Mutating a helical minibinder against a Vibrio Dabb family protein

The surface that the binder covered lay on a Dabb family protein from an unclassified Vibrio, where a strand near the N terminus ran into a proline-containing loop. A second loop and parts of other strands completed the patch, which offered charged side chains and exposed backbone. All structures and outcomes described here were computed, and no binding was tested in the laboratory.

Target sequence: MIRHLMLVEMKPEATTNEIEIAKQAFIDIPTKIAGIEAVEWGTNNSPEGKNKAYDLAIVMTFTDDSARNIYLTHREHDALKVHFKKIIQDIVVLDYTVY

Starting binder, 94 residues: NRLSEEQRKAVEIILRYIEALLKAIGSDEGEMERNRLRSALFRRIEKIAESGEEDENVELYVRLFRALSDRNISDEELRALLEEARERLRAALR

Predicted starting complex, target first:
């Protein structure tokens, strides 16, 4: 399986409505693209204060490399990005294989 | 002192957080937004403090750092400090 981890700083100007629309687009994407095993969306609740500027984590789990490649080039991913880009100030992406 | 390119970018993002937080203060619907914005602004101030670069507004950043970490600060006190910070940081960009 492939984990696709996104650590996001949301824009100061991002409204609650914009954030909810982006969240729902991520939550719904497994119904639109095959090979997405899970989508997790969570705001930082770590008490350690080590999150730097990142206040949102999104974790997607793909069946394999092929499923991830299909997602990255899919029309529904392009549609999702329209909403996601409205709320992103900065992002760090890290992908890894789960054996 | 003139701000470096990196310092200007940092001040610009801080001003955007200050504006957003000022709008959220006093809003009944804004408590979650206020908490997100306070946390994010705190982290940005912390990053400037860690840079070690000289800045004539160091005293202001220390005051912001302390105020944003104070769970008991009133909205009135926080608003007053944010308004002062907005004015001083805007001047620093000119």
């Amino acid at each position: 399986m492939i984990r696709h981890l996104m650590l996001v700083e949301m824009k100061p100007e991002a409204t609650t409505n914009e954030i909810e629309i982006a969240k729902q687009a991520f939550i719904d994407i497994p119904t639109k693209i095959a090979g997405i095993e899970a989508v997790e969306w969570g705001t930082n609740n770590s008490p350690e204060g080590k999150n730097k500027a990142y206040d949102l984590a999104i974790v997607m789990t793909f069946t394999d490399d092929s499923a991830r490649n299909i997602y990255l080039t899919h029309r529904e991913h392009d549609a999702l990005k329209v909403h996601f880009k409205k709320i992103i100030q900065d992002i760090v992406v890290l992908d890894y294989t789960v054996y | 002192n003139r701000l470096s390119e990196e310092q200007r970018k940092a001040v610009e993002i801080i001003l955007r957080y200050i504006e957003a937080l000022l709008k959220a203060i006093g809003s009944d619907e804004g408590e979650m937004e206020r908490n997100r914005l306070r946390s994010a602004l705190f982290r940005r101030i912390e990053k400037i403090a860690e840079s070690g670069e000289e800045d004539e507004n160091v005293e202001l950043y220390v005051r912001l750092f302390r105020a944003l970490s104070d769970r008991n600060i009133s909205d009135e006190e926080l608003r007053a400090l944010l308004e002062e910070a907005r004015e001083r940081l805007r001047a620093a960009l000119r």

The binder met this patch with its first two helices. From helix 1, Ile13, Arg16, Tyr17 and Ala20 gathered around the target's Pro12. Helix 2 added Leu37 against the same proline, along with Arg36, Arg43 and Arg44. Each round mutated the parent, meaning the best binder up to that point, and was compared with it.

Round 1 made Ala40Asn/Arg44His in helix 2. Ala40 had only grazed the target's Asp55, while Arg44 had formed a salt bridge with its Glu9. The double mutant was a better predicted binder and became the parent. Asn40 packed on the target's Ala53 and hydrogen bonded to that residue's backbone and to Asp55, while His44 hydrogen bonded to Glu9. The binder's Arg36 also gained a salt bridge to Asp55, though it lost a hydrogen bond to the target's Ala14 backbone. The added polar contacts probably helped, but neither mutation was tested alone.

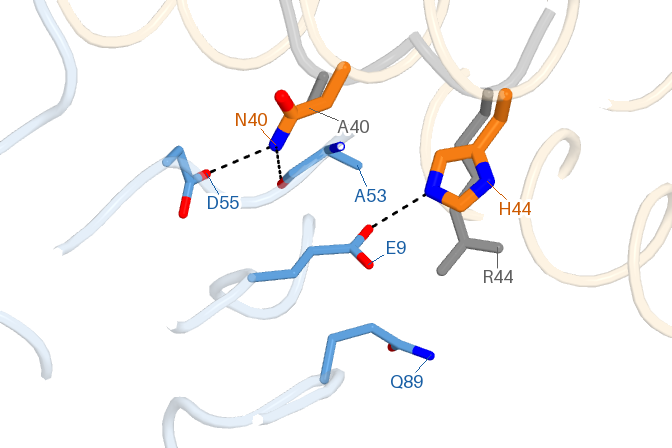
Ala40Asn/Arg44His near the target's Glu9, Ala53, Asp55 and Gln89, with old side chains gray, new ones orange and target residues blue. Each close-up shows one of several predicted models, with close polar atoms joined by dashes; the text follows the consensus of the predictions, so the two can differ.

Round 2 tried Ile45Val at a helix 2 position with no lasting target contact. Predicted binding was essentially unchanged, and the parent stayed. Valine made no steady contact either, so the missing methyl group apparently mattered little.

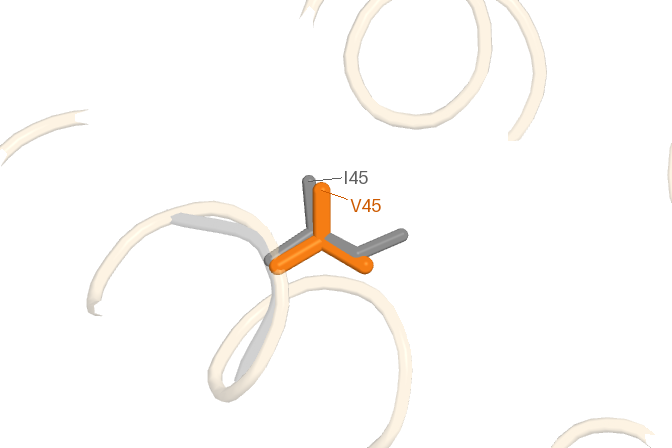
Ile45Val, with no target residue close enough to draw.

In round 3, Asn40Tyr replaced the amide that bonded to the target's Ala53 backbone and Asp55. The variant was far inferior by the score and was dropped. It could not be placed on the target with confidence. A large aromatic ring probably could neither fit the space nor reproduce the short amide's hydrogen bonds.

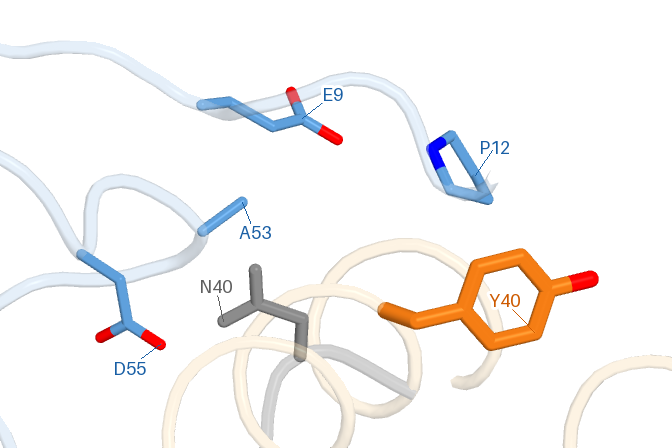
Asn40Tyr with the target's Glu9, Pro12, Ala53 and Asp55.

Round 4 introduced Leu3Phe in a loop at the binder's N terminus, where leucine had no regular partner on the target. The variant scored about level with the parent and was not kept. Phenylalanine likewise stayed out of the interface.

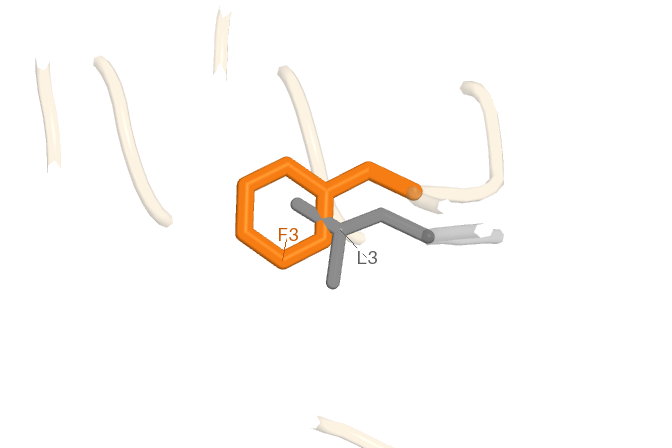
Leu3Phe, with no target residue within drawing range.

Round 5 brought Ala20Phe to helix 1, where the alanine methyl had rested on the target's Pro12. This was expected to reduce affinity sharply, and it was discarded. No reliable binding arrangement emerged. Where a methyl group already reaches the target, a phenyl ring may simply hold the two surfaces apart.

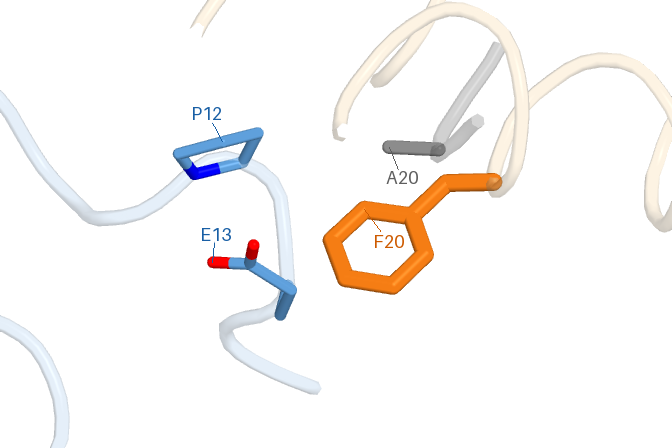
Ala20Phe laid onto the parent's pose, beside the target's Pro12 and Glu13.

Round 6 combined Arg16Glu/Arg36Met. Arg16 had packed on the target's Pro12, paired with Glu13 and hydrogen bonded to Gln89. Arg36 had lain against the target's Met10 and formed a salt bridge with Asp55. The result was a much poorer predicted binder, so both arginines stayed. The model found no convincing pose. Removing both positive charges and placing a carboxylate near Glu13 plausibly spoiled the charge match, although the blame could not be divided between the mutations.

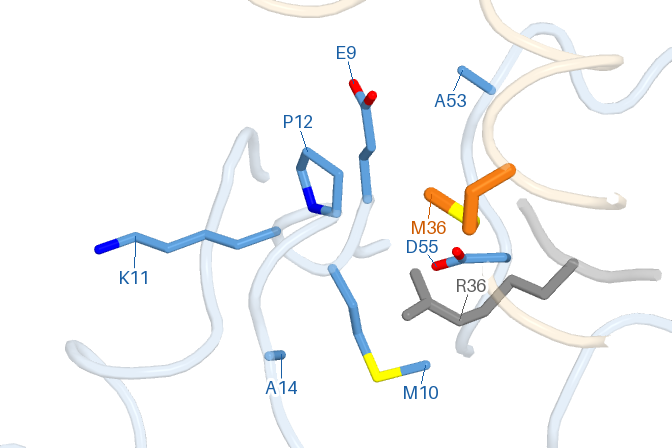
Arg36Met laid onto the parent's pose, among target residues including Met10, Pro12, Ala53 and Asp55.

Round 7 tested Arg43Tyr in helix 2, where arginine had packed on the target's Gly49 and Ala53. The mutation was expected to enhance affinity and was carried forward. Tyr43 kept the Ala53 contact and lay against the target's Lys52 in place of Gly49. An aromatic face can pack well on the hydrocarbon stretch of a lysine, and removing a positive charge near that lysine may also have helped.

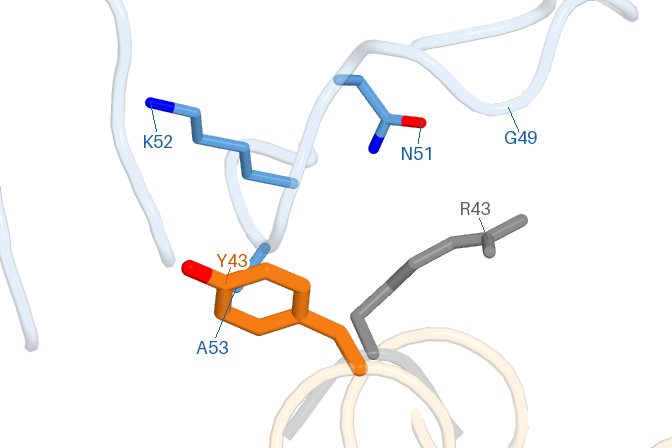
Arg43Tyr with the target's Gly49, Asn51, Lys52 and Ala53.

Round 8 made Arg36Val. In the current parent, Arg36 hydrogen bonded to the backbone of the target's Met10 and Lys11, packed on Met10 and Asp55, and formed the Asp55 salt bridge. By the score the mutant was greatly inferior, and it was set aside. Val36 retained only some packing on Asp55. Like the earlier methionine, it lacked charge and hydrogen bond donors, suggesting that the guanidinium group was what this site needed.

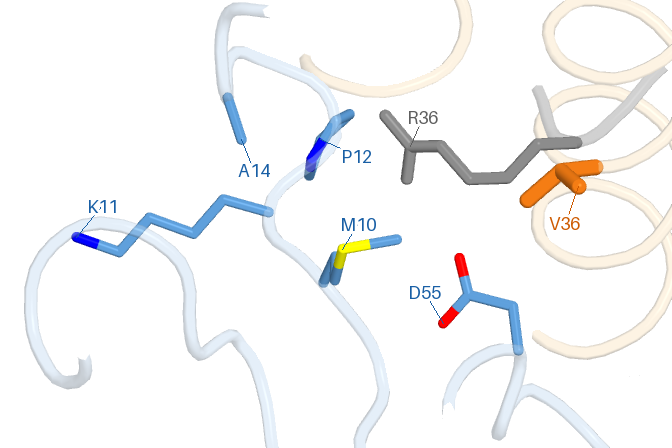
Arg36Val with the target's Met10, Lys11, Pro12, Ala14 and Asp55.

Round 9 turned to helix 1 with Tyr17Phe. The tyrosine had hydrogen bonded to the target's Glu9 and packed on its Pro12. Predicted binding fell steeply, and the parent was retained. The variant had no dependable pose. Since phenylalanine differs only in lacking the hydroxyl, the bond to Glu9 was probably central to holding the binder in place.

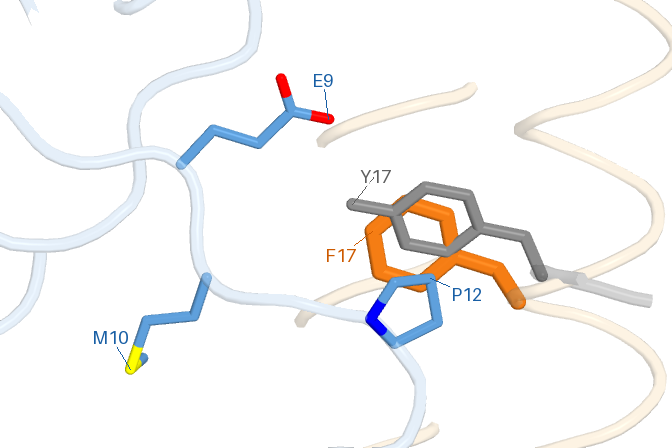
Tyr17Phe with the target's Glu9, Met10 and Pro12.

Round 10 tried Tyr17Ile, putting a branched aliphatic side chain in place of the same Glu9 and Pro12 partner. It made a far poorer predicted binder and was rejected. The binder sat differently on the target, with Ile17 making no persistent contact, as might follow from losing both ring and hydroxyl.

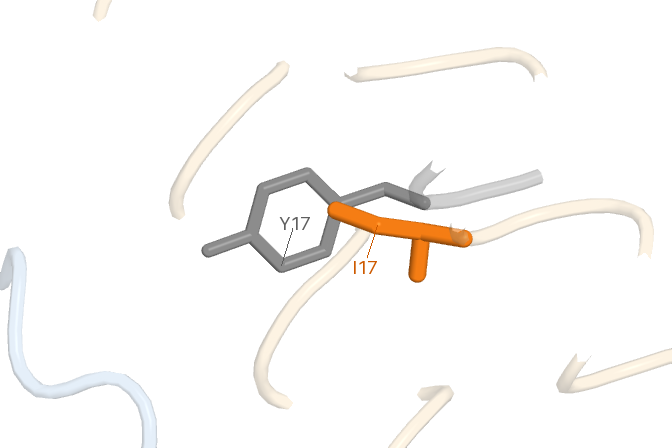
Tyr17Ile with the parent laid onto the new pose and no target residue near enough to draw.

In round 11, Tyr17Ala cut that side chain, with its reach to the target's Glu9 and Pro12, down to a methyl group. A large reduction in affinity was predicted, so tyrosine remained. Ala17 still touched Pro12, but the binder's Asn40 left the target's Ala53 and gained a hydrogen bond to Glu9, while Arg36 lost its bond to the target's Met10 backbone. Tyr17 therefore seemed to help keep helix 2 contacts in position too.

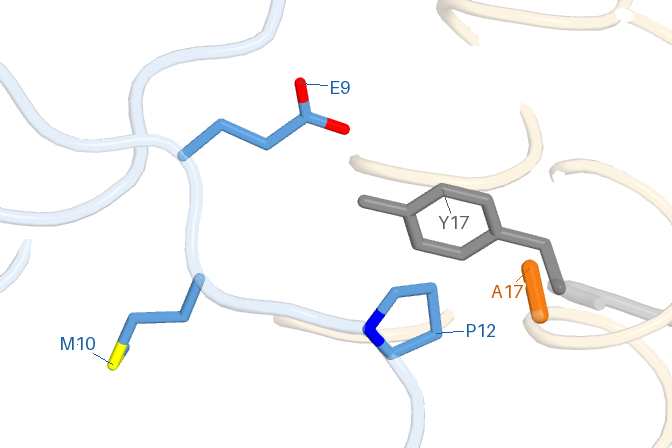
Tyr17Ala with the target's Glu9, Met10 and Pro12.

Round 12 made Ile13Leu in helix 1, where the isoleucine by then only brushed the target's Gln89. This variant was superior by the score and became the parent. Leu13 packed on both Pro12 and Gln89 of the target. Leucine has the same atoms as isoleucine but branches farther from the backbone, which probably let it fill this spot more snugly.

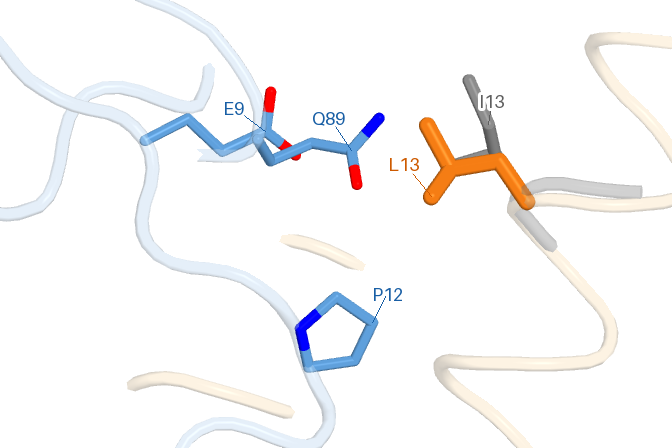
Ile13Leu with the target's Glu9, Pro12 and Gln89.

Round 13 placed Asn72Gly in a binder loop, at a residue that did not engage the target. No appreciable change in affinity was predicted, and asparagine was kept. Glycine made no lasting contact either.

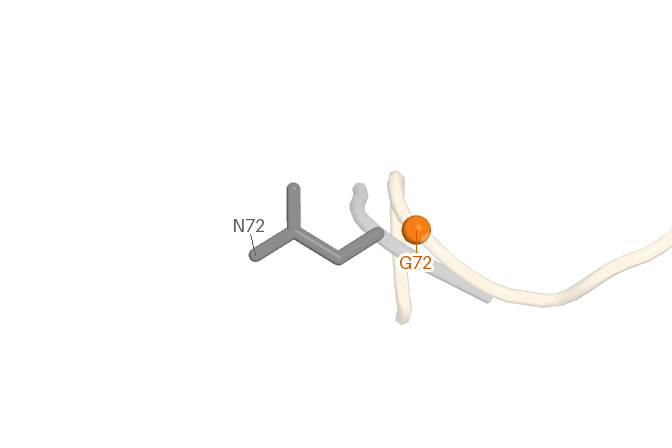
Asn72Gly, with no target residue close enough to show.

Round 14 paired Ser39Asn/Lys47Gln in helix 2, where neither original residue held a steady target contact. The pair left the score about where it was and was not adopted. Neither new amide found a regular partner, so lying on a contact helix was evidently not enough to make a position count.

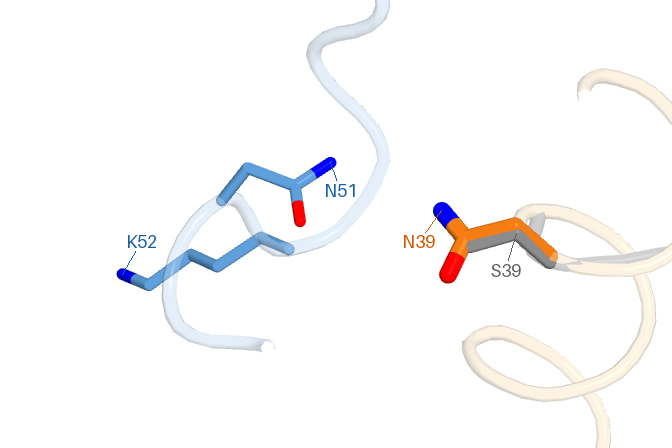
Ser39Asn with the target's Asn51 and Lys52.

Round 15 tested Glu33Val in helix 2, at a glutamate that had only skimmed the target's Pro12 and Ala14. The variant was a much poorer predicted binder and was dropped. Val33 barely reached Pro12, and contacts shifted around it. The binder's Glu29 and Met32 picked up the target's Thr15, Thr16 and Ile19, while Leu37 left Pro12, Arg36 stopped packing on Asp55, and Asn40 lost its bond to the Ala53 backbone. Helix 2 seemed to have moved, though the faint contacts of Glu33 did not explain why.

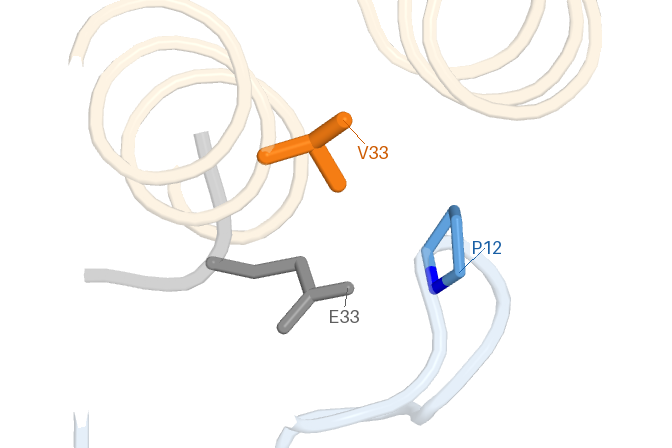
Glu33Val with the parent laid onto the new pose, beside the target's Pro12.

Round 16 combined Glu33Met/Asn40Asp, changing that lightly touching glutamate along with the amide bonded to the target's Ala53 and Asp55. Affinity was expected to fall greatly, and the parent stood. No trustworthy pose was obtained. Aspartate lacks the amide's donor group and would put a negative charge beside Asp55, but the loss of Glu33 could also have been responsible.

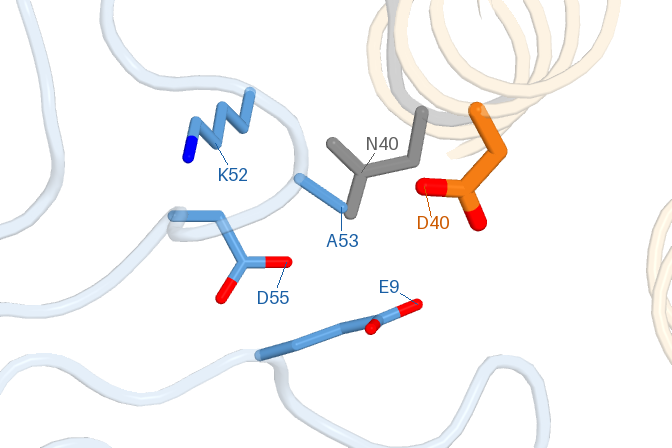
Asn40Asp laid onto the parent's pose, with the target's Glu9, Lys52, Ala53 and Asp55.

Round 17 made Tyr17Val, again replacing the residue that bonded to the target's Glu9 and packed on Pro12. It was inferior by the score and was not kept. Val17 held on to Pro12 but made no bond to Glu9, and the binder's Asn40 and Arg36 rearranged as they had with alanine. The missing hydroxyl was again the likely cause, though the contacts did not reveal why valine cost less than the other replacements.

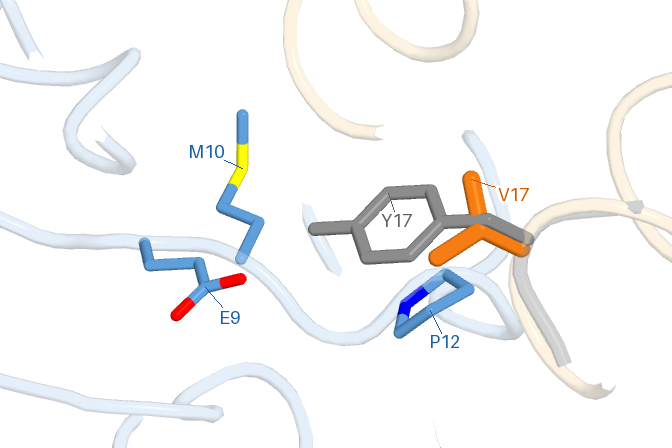
Tyr17Val with the target's Glu9, Met10 and Pro12.

Round 18 introduced Tyr17Gln/Asn40Gln, exchanging both the partner of the target's Glu9 and Pro12 and the partner of its Ala53 and Asp55. This gave a far poorer predicted binder, which was discarded. The pose changed, and neither glutamine kept a steady contact. Hydrogen bonding groups apparently also needed the right reach and shape, although the two effects could not be separated.

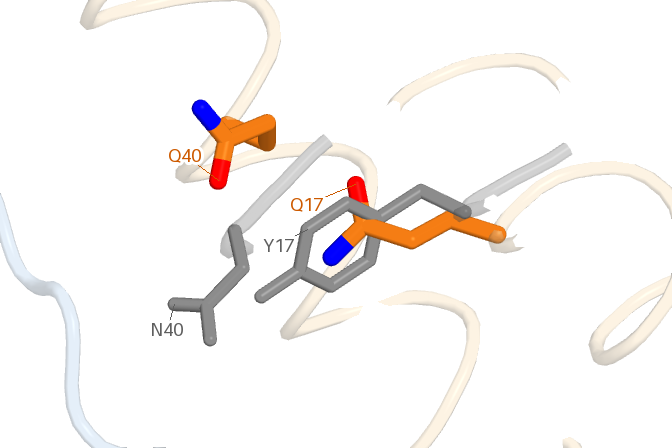
Tyr17Gln/Asn40Gln with the parent laid onto the new pose and no target residue in drawing range.

Round 19 reversed a charge in helix 4 with Glu83Arg, at a position without steady target contact. Predicted binding stayed much the same, and the parent was unchanged. Arg83 also made no contact, suggesting that positive charge was of little use without a nearby partner.

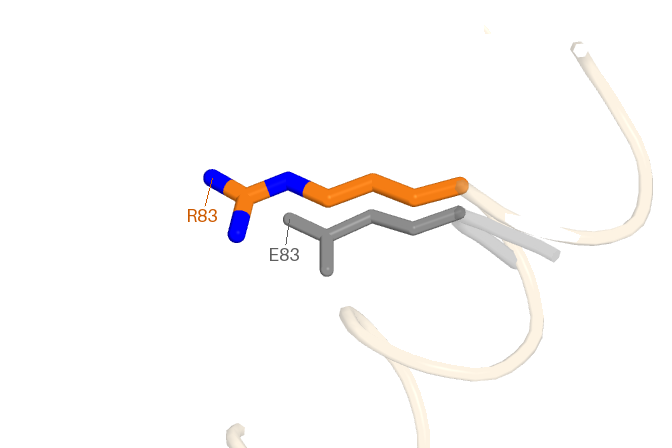
Glu83Arg, with no target residue close enough to draw.

The best design overall came from round 12 and carried Ile13Leu/Ala40Asn/Arg43Tyr/Arg44His. It was a far better predicted binder than the starting design, and its interface was modelled with confidence.

Final binder: NRLSEEQRKAVELILRYIEALLKAIGSDEGEMERNRLRSNLFYHIEKIAESGEEDENVELYVRLFRALSDRNISDEELRALLEEARERLRAALR

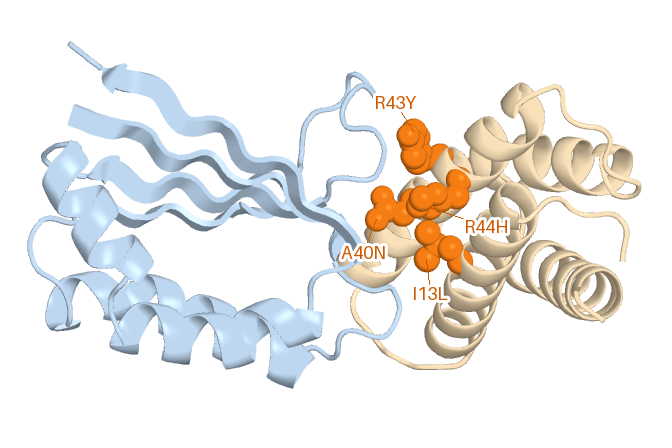
The final complex, with the target pale blue, the binder pale orange and side chains that differ from the start shown as orange spheres.

Against this target, the predictions favored close packing around its Pro12, supplied by the binder's Leu13, Tyr17, a small Ala20 and Leu37. They also favored a well placed hydrogen bond donor for each nearby acidic residue. The target's Glu9 was met by Tyr17 and His44, its Glu13 by Arg16, and its Asp55 by Arg36 and Asn40, which also bonded to the target's backbone at Met10 and Ala53, respectively. At binder position 43, tyrosine was preferred to arginine against the target's Lys52 and Ala53.

The predictions argued against bulky rings at binder positions 20 and 40, any tested replacement of Tyr17, and uncharged hydrophobic residues at position 36. Glu33 was best left alone despite its slight contact. Acidic residues at positions 16 and 40 looked unfavorable, though each was seen only in a double mutant. Mutations at positions with no steady target contact made little difference to predicted binding.